Editing a minibinder against a thioesterase domain-containing protein

The site on this thioesterase domain-containing protein poses a problem of mixed chemistry. Across its strands and a neighboring helix, greasy side chains lie among charged ones, and a binder must cover the former without burying the latter unpaired. None of these binders has been made or tested, so structures and binding outcomes alike are computed predictions.

Target sequence: MESERYWQVDGGREMVETRTLNQDEVKAMMARVNSVPMMHTLDLEILRLDHGECDAMVPRKIEWDGIYQTMHGGILATIADSVTCWAILTQIGAKEKVATTDFNIRFLRPCLTDALCFARVVKLGRTLCVAEADLLDTKGQKVAIAQATYARLHD

Starting binder, 92 residues: DDAERRVKRRLKRAAEVLLKRYSKEEIESILENYLAIVEAYTDDEDKLRRVQIIVRRIARFLADDDDDDDDPEDFYKAIVKFLDDDDDDDDD

The two are predicted to dock like this:
């Protein structure tokens, strides 16, 4: 009989580390997100929370249009500053304290629809954390890009 | 009813962007993650159950695609058609 050297890599599933937050981690993150009044003011909906990643959507509202009747650049900036923070907190902990030290945004196209924001951690240092975000319209066109640096506030 | 319609509307608004940005496997993970997010936000157990059913139906639809050489645009059209075939325009 044969003892087999059946080398399958598939015996079921990959043993890839899951990158997703478990249910308790998601609850902790959502409690932190929902505690911020600006998230309710924006009607910001979190679409994804993974370790080092956060995706969100904010509806366009006419009262937040800028001078040319597109979503105001300040609203796009507020979205990016918020969502990059959430991406960082998924990795360092939902209750950790951070403050933005540097923020930049480059506006690439007018945003005529709801905005989607996709944030990713770039670097987690002992004191400084960096994240970046793409902002897209609902047609997938990139309307802005942003980077944010946060300082961890230790006691 | 209203939670179901809100979930479908949100997914339709985001669908083109998400499907172009993520692979099918990533979309399945994103849907499970979104379900956990909705569970953390919703107090109404009946509404939560309805949202769970919708999200899992979409996840099964995505998993039933057994051909990995599909064009992303054809895949996107199938998802949008699936969402549009769930009639919710007549509900209160």
């Amino acid at each position: 009989m044969e003892s087999e050297r059946y080398w399958q890599v598939d015996g079921g599933r990959e043993m890839v580390e899951t990158r997703t937050l478990n249910q308790d981690e998601v609850k902790a993150m959502m409690a932190r997100v929902n505690s911020v009044p600006m998230m309710h003011t924006l009607d910001l909906e979190i679409l994804r929370l993974d370790h080092g990643e956060c995706d969100a959507m904010v509806p366009r509202k006419i009262e937040w249009d800028g001078i040319y009747q597109t979503m105001h650049g300040g609203i796009l900036a507020t979205i990016a500053d918020s969502v990059t923070c959430w991406a960082i907190l998924t990795q360092i902990g939902a209750k950790e304290k951070v403050a933005t030290t540097d923020f930049n945004i480059r506006f690439l196209r007018p945003c005529l629809t709801d905005a989607l924001c996709f944030a990713r951690v770039v670097k987690l240092g002992r004191t400084l954390c960096v994240a970046e975000a793409d902002l897209l319209d609902t047609k997938g066109q990139k309307v802005a890009i942003a980077q944010a640096t946060y300082a961890r506030l230790h006691d | 009813d209203d939670a179901e319609r809100r979930v479908k509307r949100r997914l339709k608004r985001a669908a083109e962007v998400l499907l172009k940005r993520y692979s099918k496997e990533e979309i399945e993970s994103i849907l499970e993650n979104y379900l956990a997010i909705v569970e953390a936000y919703t107090d109404d157990e009946d509404k939560l159950r309805r949202v769970q059913i919708i999200v899992r139906r979409i996840a099964r639809f995505l998993a039933d695609d057994d051909d990995d050489d599909d064009d992303p645009e054809d895949f996107y059209k199938a998802i949008v058609k699936f969402l549009d075939d769930d009639d919710d325009d007549d509900d209160d």

Each mutant edits the working design, meaning the best binder so far.

1. Problem: Is changing isoleucine 30 to histidine expected to make a tighter or a looser binder? Solution: Tighter, by prediction, so the edit stays. Both side chains, in binder helix 2, rest against target Arg48. A polar ring may suit that charged neighbor better than a hydrocarbon does, although no new bond appears.

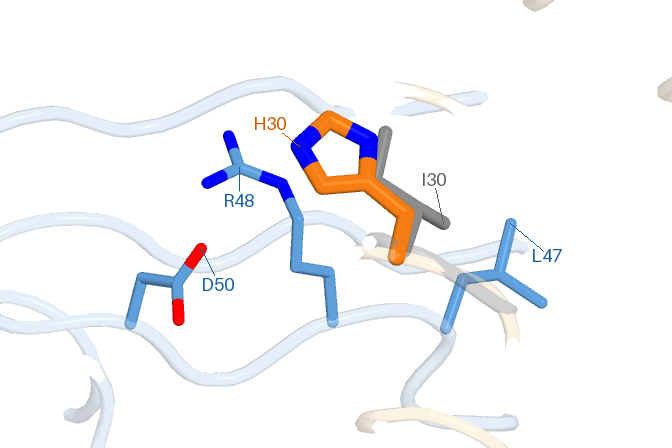
Isoleucine 30 (gray, old) to histidine (orange, new), with target Leu47, Arg48 and Asp50 (blue). Dashes in these pictures mark polar contacts in a single prediction; the text counts only contacts that most of the models share.

2. Problem: Rank alanine 36 to leucine against the working design: which has the stronger predicted binding? Solution: Neither; they look equivalent as modelled, and alanine remains. Where alanine grazes target Val26 from helix 2, leucine packs against both Val26 and Gln23. Extra contact need not bring a gain.

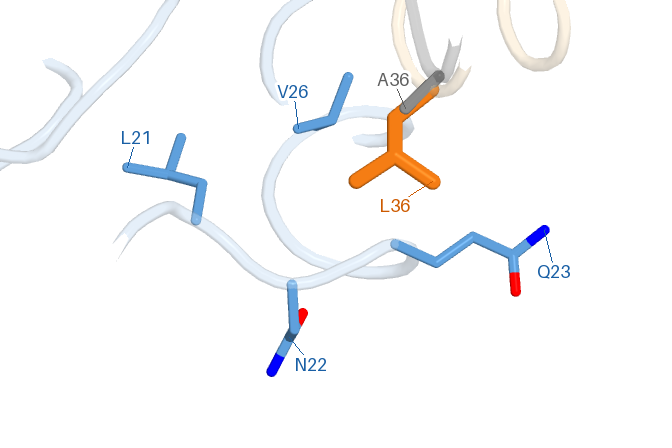
Alanine 36 to leucine, with target Gln23 and Val26.

3. Problem: How would serine 23 to threonine change the interaction? Solution: It is predicted to weaken it. This loop serine has no lasting target partner, while threonine touches target Glu2. That contact does not explain the loss.

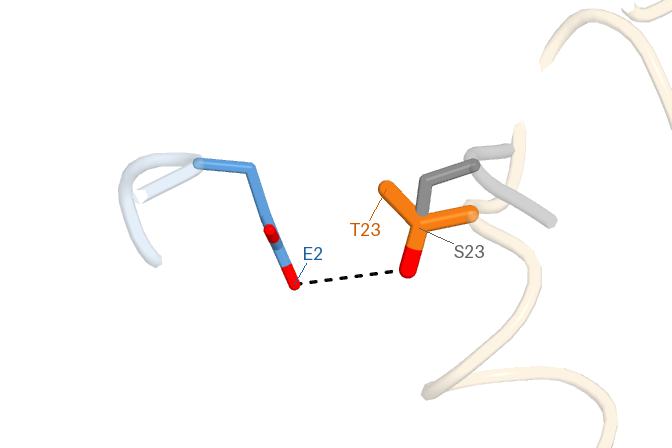
Serine 23 to threonine, with target Glu2.

4. Problem: Is modelled binding tighter or looser with arginine 13 to isoleucine, tyrosine 22 to histidine, glutamate 39 to lysine and tyrosine 41 to tryptophan? Solution: Far looser, by prediction, with no reliable placement on the target. In the working design, Arg13 forms a salt bridge with target Asp114, and Tyr22 hydrogen-bonds to target Arg48 and Asp55. Disturbing these links may hurt, but no edit is isolated.

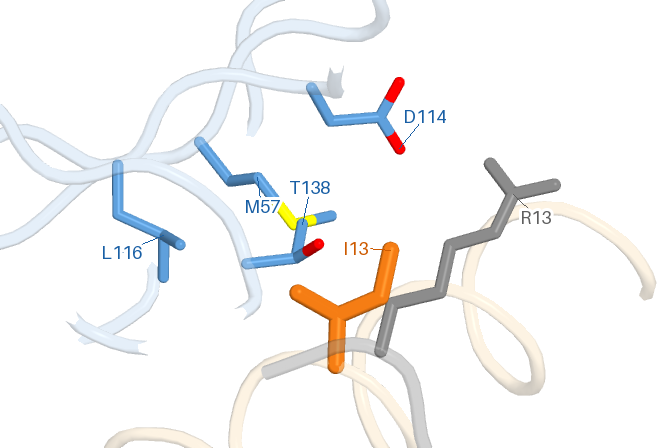
Arginine 13 to isoleucine, with target Met57 and Asp114.

5. Problem: Which has the stronger computed binding, the working design or a mutant with lysine 20 to glutamine, alanine 40 to phenylalanine and aspartate 67 to glycine? Solution: The working design, by a wide predicted margin. Position 40 trades target Lys27 for Ala31 and Asn34 while keeping Met30, and binder Arg13 loses its salt bridge. The ring may nudge the binder aside, though the other edits could matter despite making no steady target contact.

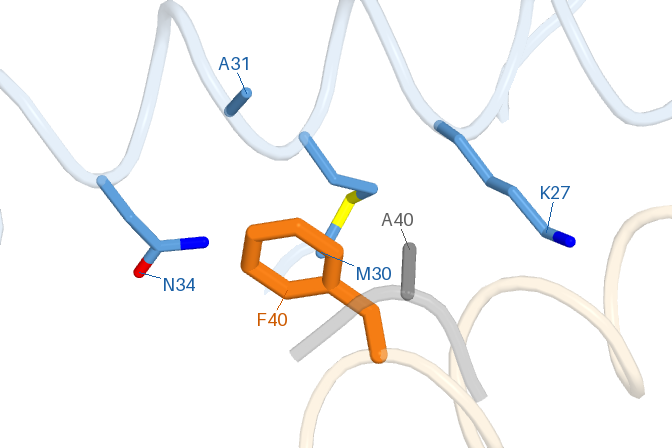
Alanine 40 to phenylalanine, with target Lys27, Met30, Ala31 and Asn34.

6. Problem: How would arginine 13 to alanine, glutamate 26 to arginine and lysine 77 to alanine change the interaction? Solution: They are expected to weaken it greatly, and the bound arrangement becomes uncertain. Alanine cannot reproduce Arg13's bridge to target Asp114. The other two positions lack steady target partners beforehand, but their altered charges could affect the binder's fold.

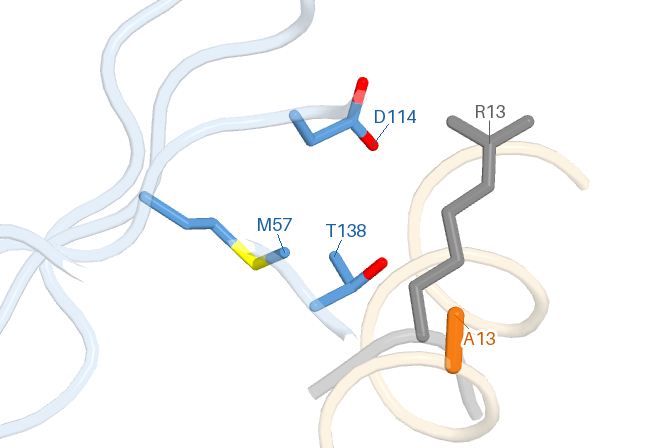
Arginine 13 to alanine, with target Met57, Asp114 and Thr138.

7. Problem: Is a mutant with arginine 6 to tyrosine, arginine 10 to isoleucine, alanine 14 to arginine and glutamate 39 to alanine predicted to be tighter or looser? Solution: Looser, as modelled. The salt bridge to target Glu45 passes along helix 1 from position 10 to 14. The binder shifts, and its Leu18 and His30 leave target Phe118 and Arg48, respectively. Relocating a charge pair may cost packing elsewhere.

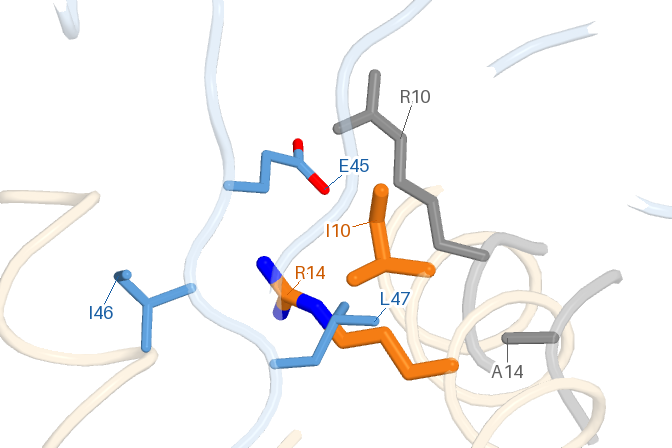
Alanine 14 to arginine and arginine 10 to isoleucine, with target Glu45 and Leu47, the old binder overlaid on the new pose.

8. Problem: Rank aspartate 1 to asparagine against the working design: which is expected to be stronger? Solution: Neither, by prediction, so aspartate stays. This terminal position holds no steady target contact either way, and a new touch between binder Ile37 and target Val26 brings no evident benefit.

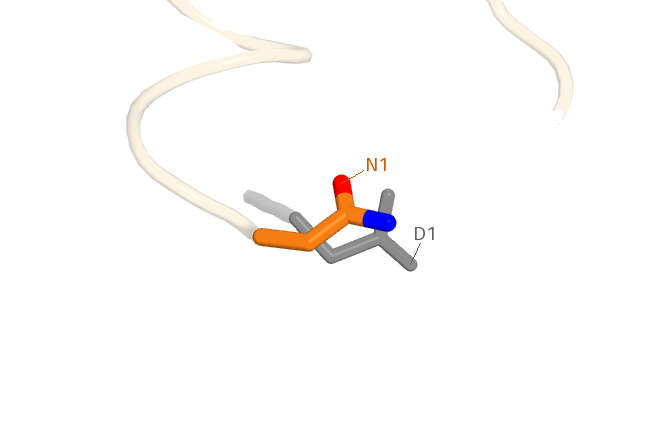
Aspartate 1 to asparagine, with no target residue nearby.

9. Problem: How would arginine 13 to alanine, valine 38 to leucine and tyrosine 41 to arginine change the interaction? Solution: They are predicted to strengthen it, and all are carried forward. Loop residue Tyr41 lies against target Met30 and Asn34; arginine keeps the former and pairs with target Glu45, which binder Leu38 brushes. Binder Arg10 switches its bridge from target Glu45 to Asp43. Engaging both acids may offset the lost bridge at position 13, which proves dispensable here even though mutant 6 shares that edit.

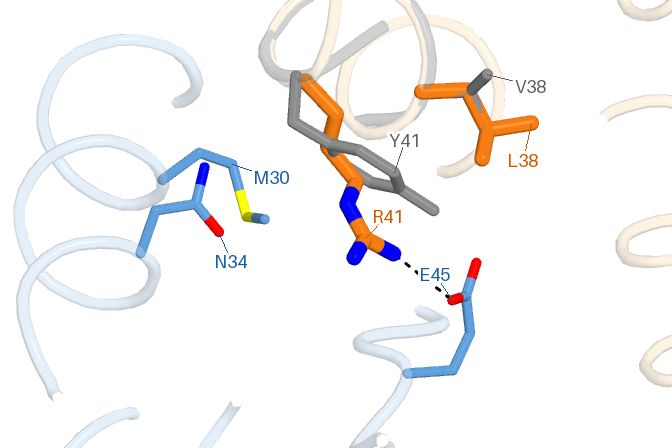
Tyrosine 41 to arginine and valine 38 to leucine, with target Met30, Asn34 and Glu45.

10. Problem: Is predicted binding tighter or looser with glutamate 16 to glutamine, glutamate 28 to alanine, asparagine 33 to glutamine and alanine 40 to phenylalanine? Solution: Tighter, as computed, and this becomes the working design. Where alanine meets only target Met30, Phe40 also covers target Gln23, Val26 and Lys27, and its backbone hydrogen-bonds to target Asn34. Position 33 exchanges contacts with target Arg48 and Leu49 for a hydrogen bond to Asp50. Phenylalanine sits differently in mutant 5, so its value probably depends on the surrounding sequence.

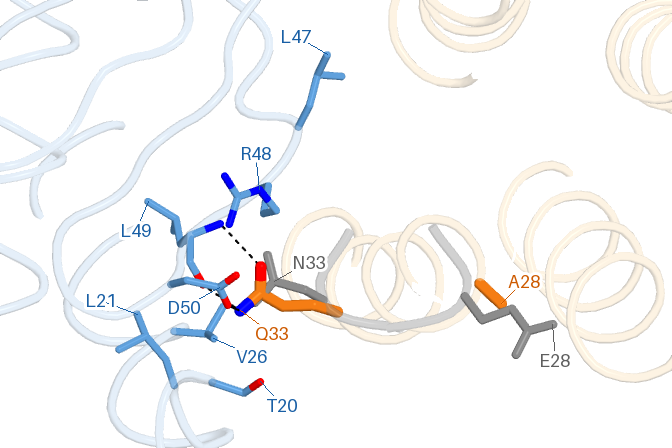
Asparagine 33 to glutamine and glutamate 28 to alanine, with target Arg48, Leu49 and Asp50.

11. Problem: Which is modelled as stronger, the working design or a mutant with valine 7 to lysine, arginine 9 to asparagine, arginine 10 to tyrosine and valine 17 to aspartate? Solution: The working design is predicted to be far stronger; the mutant finds no dependable fit. These helix 1 edits remove the arginines now pairing with target Asp114 and Glu45. They also put a charge where Val17 nestles against target Leu116 and Phe118, probably a costly place to bury one.

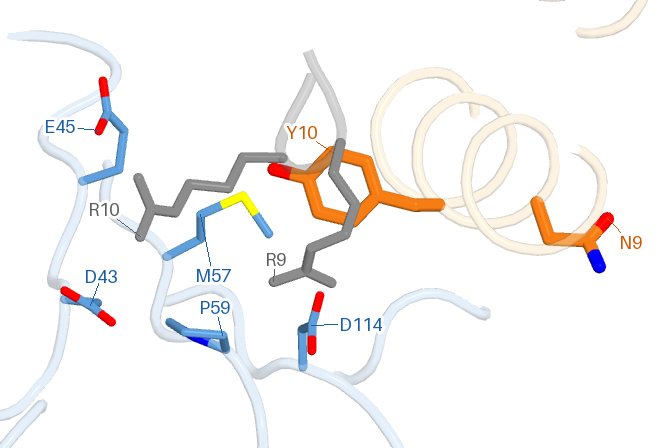
Arginine 10 to tyrosine and arginine 9 to asparagine, overlaid on the earlier pose, with target Asp43, Glu45 and Asp114.

12. Problem: How would arginine 21 to leucine, tyrosine 22 to tryptophan, phenylalanine 40 to tryptophan and arginine 41 to lysine change the interaction? Solution: Predicted binding weakens sharply, leaving no trustworthy complex to inspect. Tryptophan may be too bulky to preserve Tyr22's hydrogen bonds or Phe40's fit on the target helix, but the four effects cannot be separated.

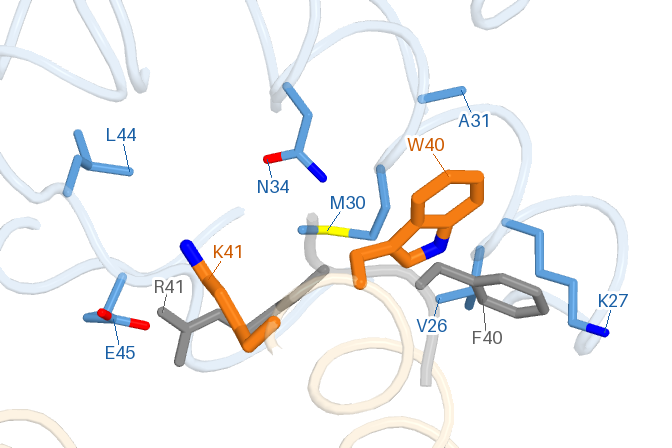
Phenylalanine 40 to tryptophan and arginine 41 to lysine, with target Val26, Met30 and Glu45.

13. Problem: Is a mutant with tyrosine 34 to phenylalanine, glutamate 39 to glutamine and phenylalanine 40 to leucine expected to be tighter or looser? Solution: Much looser, by prediction. Without its hydroxyl, position 34 loses a hydrogen bond to target Glu45, while position 39 loses one to target Gln23. Leu40 retains only target Val26 and Lys27. Seemingly conservative edits may together loosen helix 2's modelled grip.

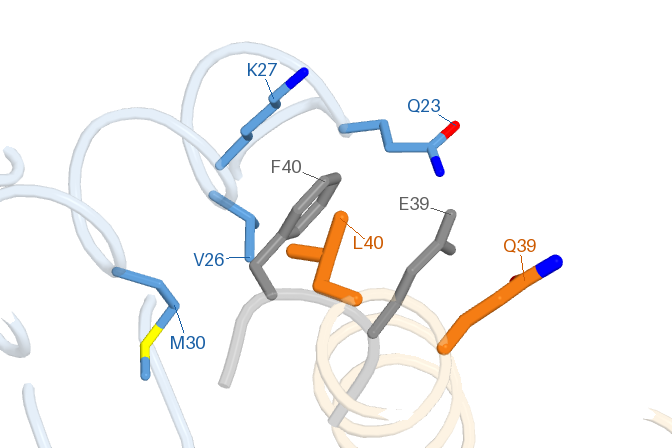
Phenylalanine 40 to leucine and glutamate 39 to glutamine, with target Gln23, Val26, Lys27 and Met30.

14. Problem: Rank the working design against a mutant with alanine 14 to leucine, glutamine 33 to asparagine, isoleucine 37 to glutamine and arginine 41 to isoleucine: which is predicted to be stronger? Solution: The working design, by far in the model, which cannot place the mutant reliably. Binder Ile37 sits among target Met30, Ile46, Arg48 and Leu49, a largely greasy patch that probably disfavors an amide. Isoleucine at 41 also cannot form the salt bridge to target Glu45.

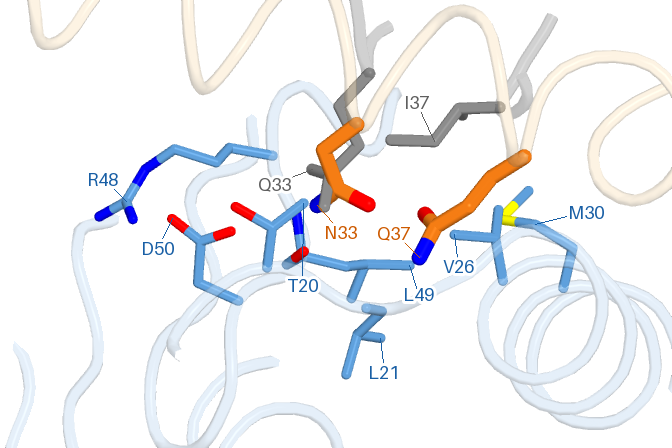
Isoleucine 37 to glutamine and glutamine 33 to asparagine, overlaid on the earlier pose, with target Met30, Leu49 and Asp50.

15. Problem: How would valine 7 to glutamate, alanine 13 to phenylalanine, glutamine 16 to threonine and phenylalanine 40 to valine change the interaction? Solution: They are expected to weaken it severely. Position 7, which formerly just grazes target Glu45, now sets a like charge beside it. Val40 reaches only target Lys27 and Met30. Repulsion and reduced coverage plausibly both contribute.

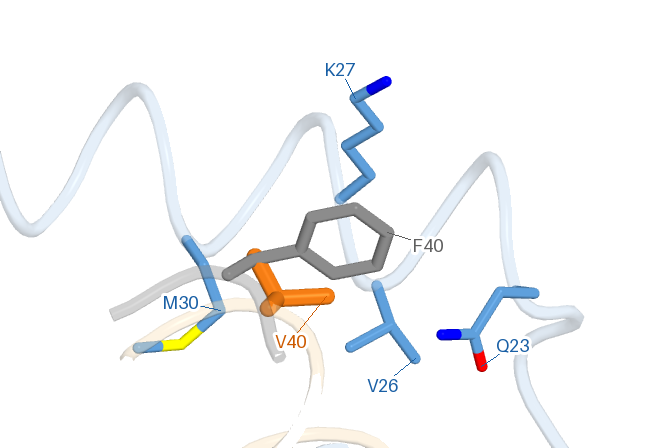
Phenylalanine 40 to valine, with target Gln23, Val26, Lys27 and Met30.

16. Problem: Is computed binding tighter or looser with lysine 20 to glutamine, alanine 36 to leucine, aspartate 66 to alanine and phenylalanine 75 to leucine? Solution: Tighter, by prediction, and all four are kept. Leu36 adds target Gln23 to alanine's contact with Val26, and binder Arg41 gains a backbone hydrogen bond to target Asn34. Position 20 stops brushing target Lys139, perhaps easing repulsion; positions 66 and 75 stay off the interface. Since Leu36 alone is neutral in mutant 2, the gain may require its new neighbors or come from the accompanying edits.

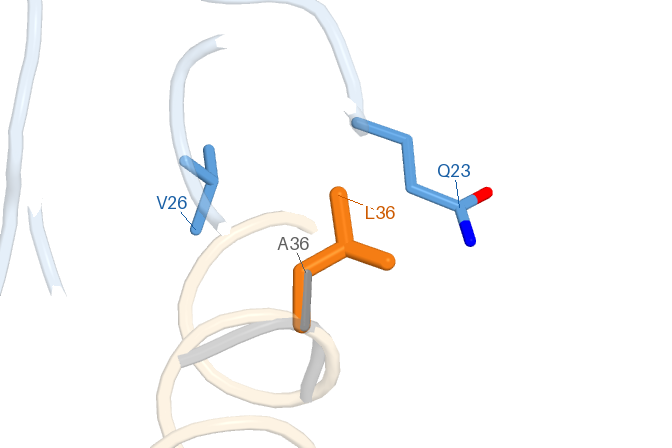
Alanine 36 to leucine, with target Gln23 and Val26.

Mutant 16 is the best design overall, predicted to bind far better than the start, with a confidently modelled interface.

Final sequence: DDAERRVKRRLKAAAQVLLQRYSKEEIASHLEQYLLILEFRTDDEDKLRRVQIIVRRIARFLADDADDDDDPEDLYKAIVKFLDDDDDDDDD

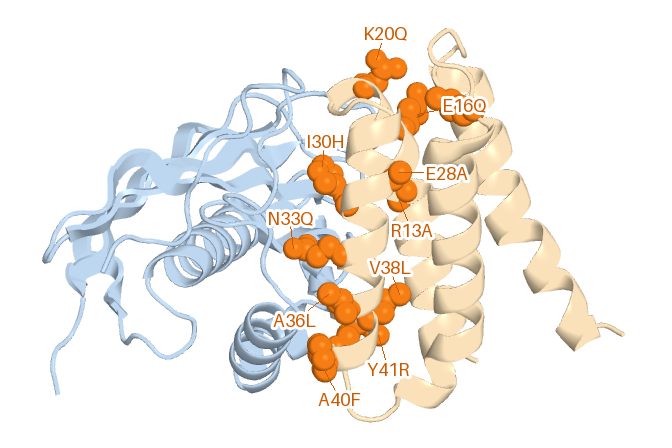
The final complex, with the target pale blue, the binder pale orange and side chains differing from the start as orange spheres.

The predictions favor a binder that covers the target's strands and helix with nonpolar side chains. Binder Val17 and Leu18 rest on target Phe118, and binder Ile37 fills the patch around target Met30 and Leu49. Binder Leu36 and Phe40 lie along the target helix, though both appear in improved designs only in certain combinations.

Around this packing, the predictions favor matched polar groups: arginines at binder positions 9, 10 and 41 for target Asp114, Asp43 and Glu45; tyrosine hydroxyls at 22 for target Arg48 and Asp55, and at 34 for target Glu45; histidine at 30 beside target Arg48; and glutamine at 33 for target Asp50. They appear to disfavor polar residues at binder positions 17 and 37, an acid facing target Glu45, and replacing Phe40 with tryptophan, leucine or valine, although each warning rests on mutants carrying several edits.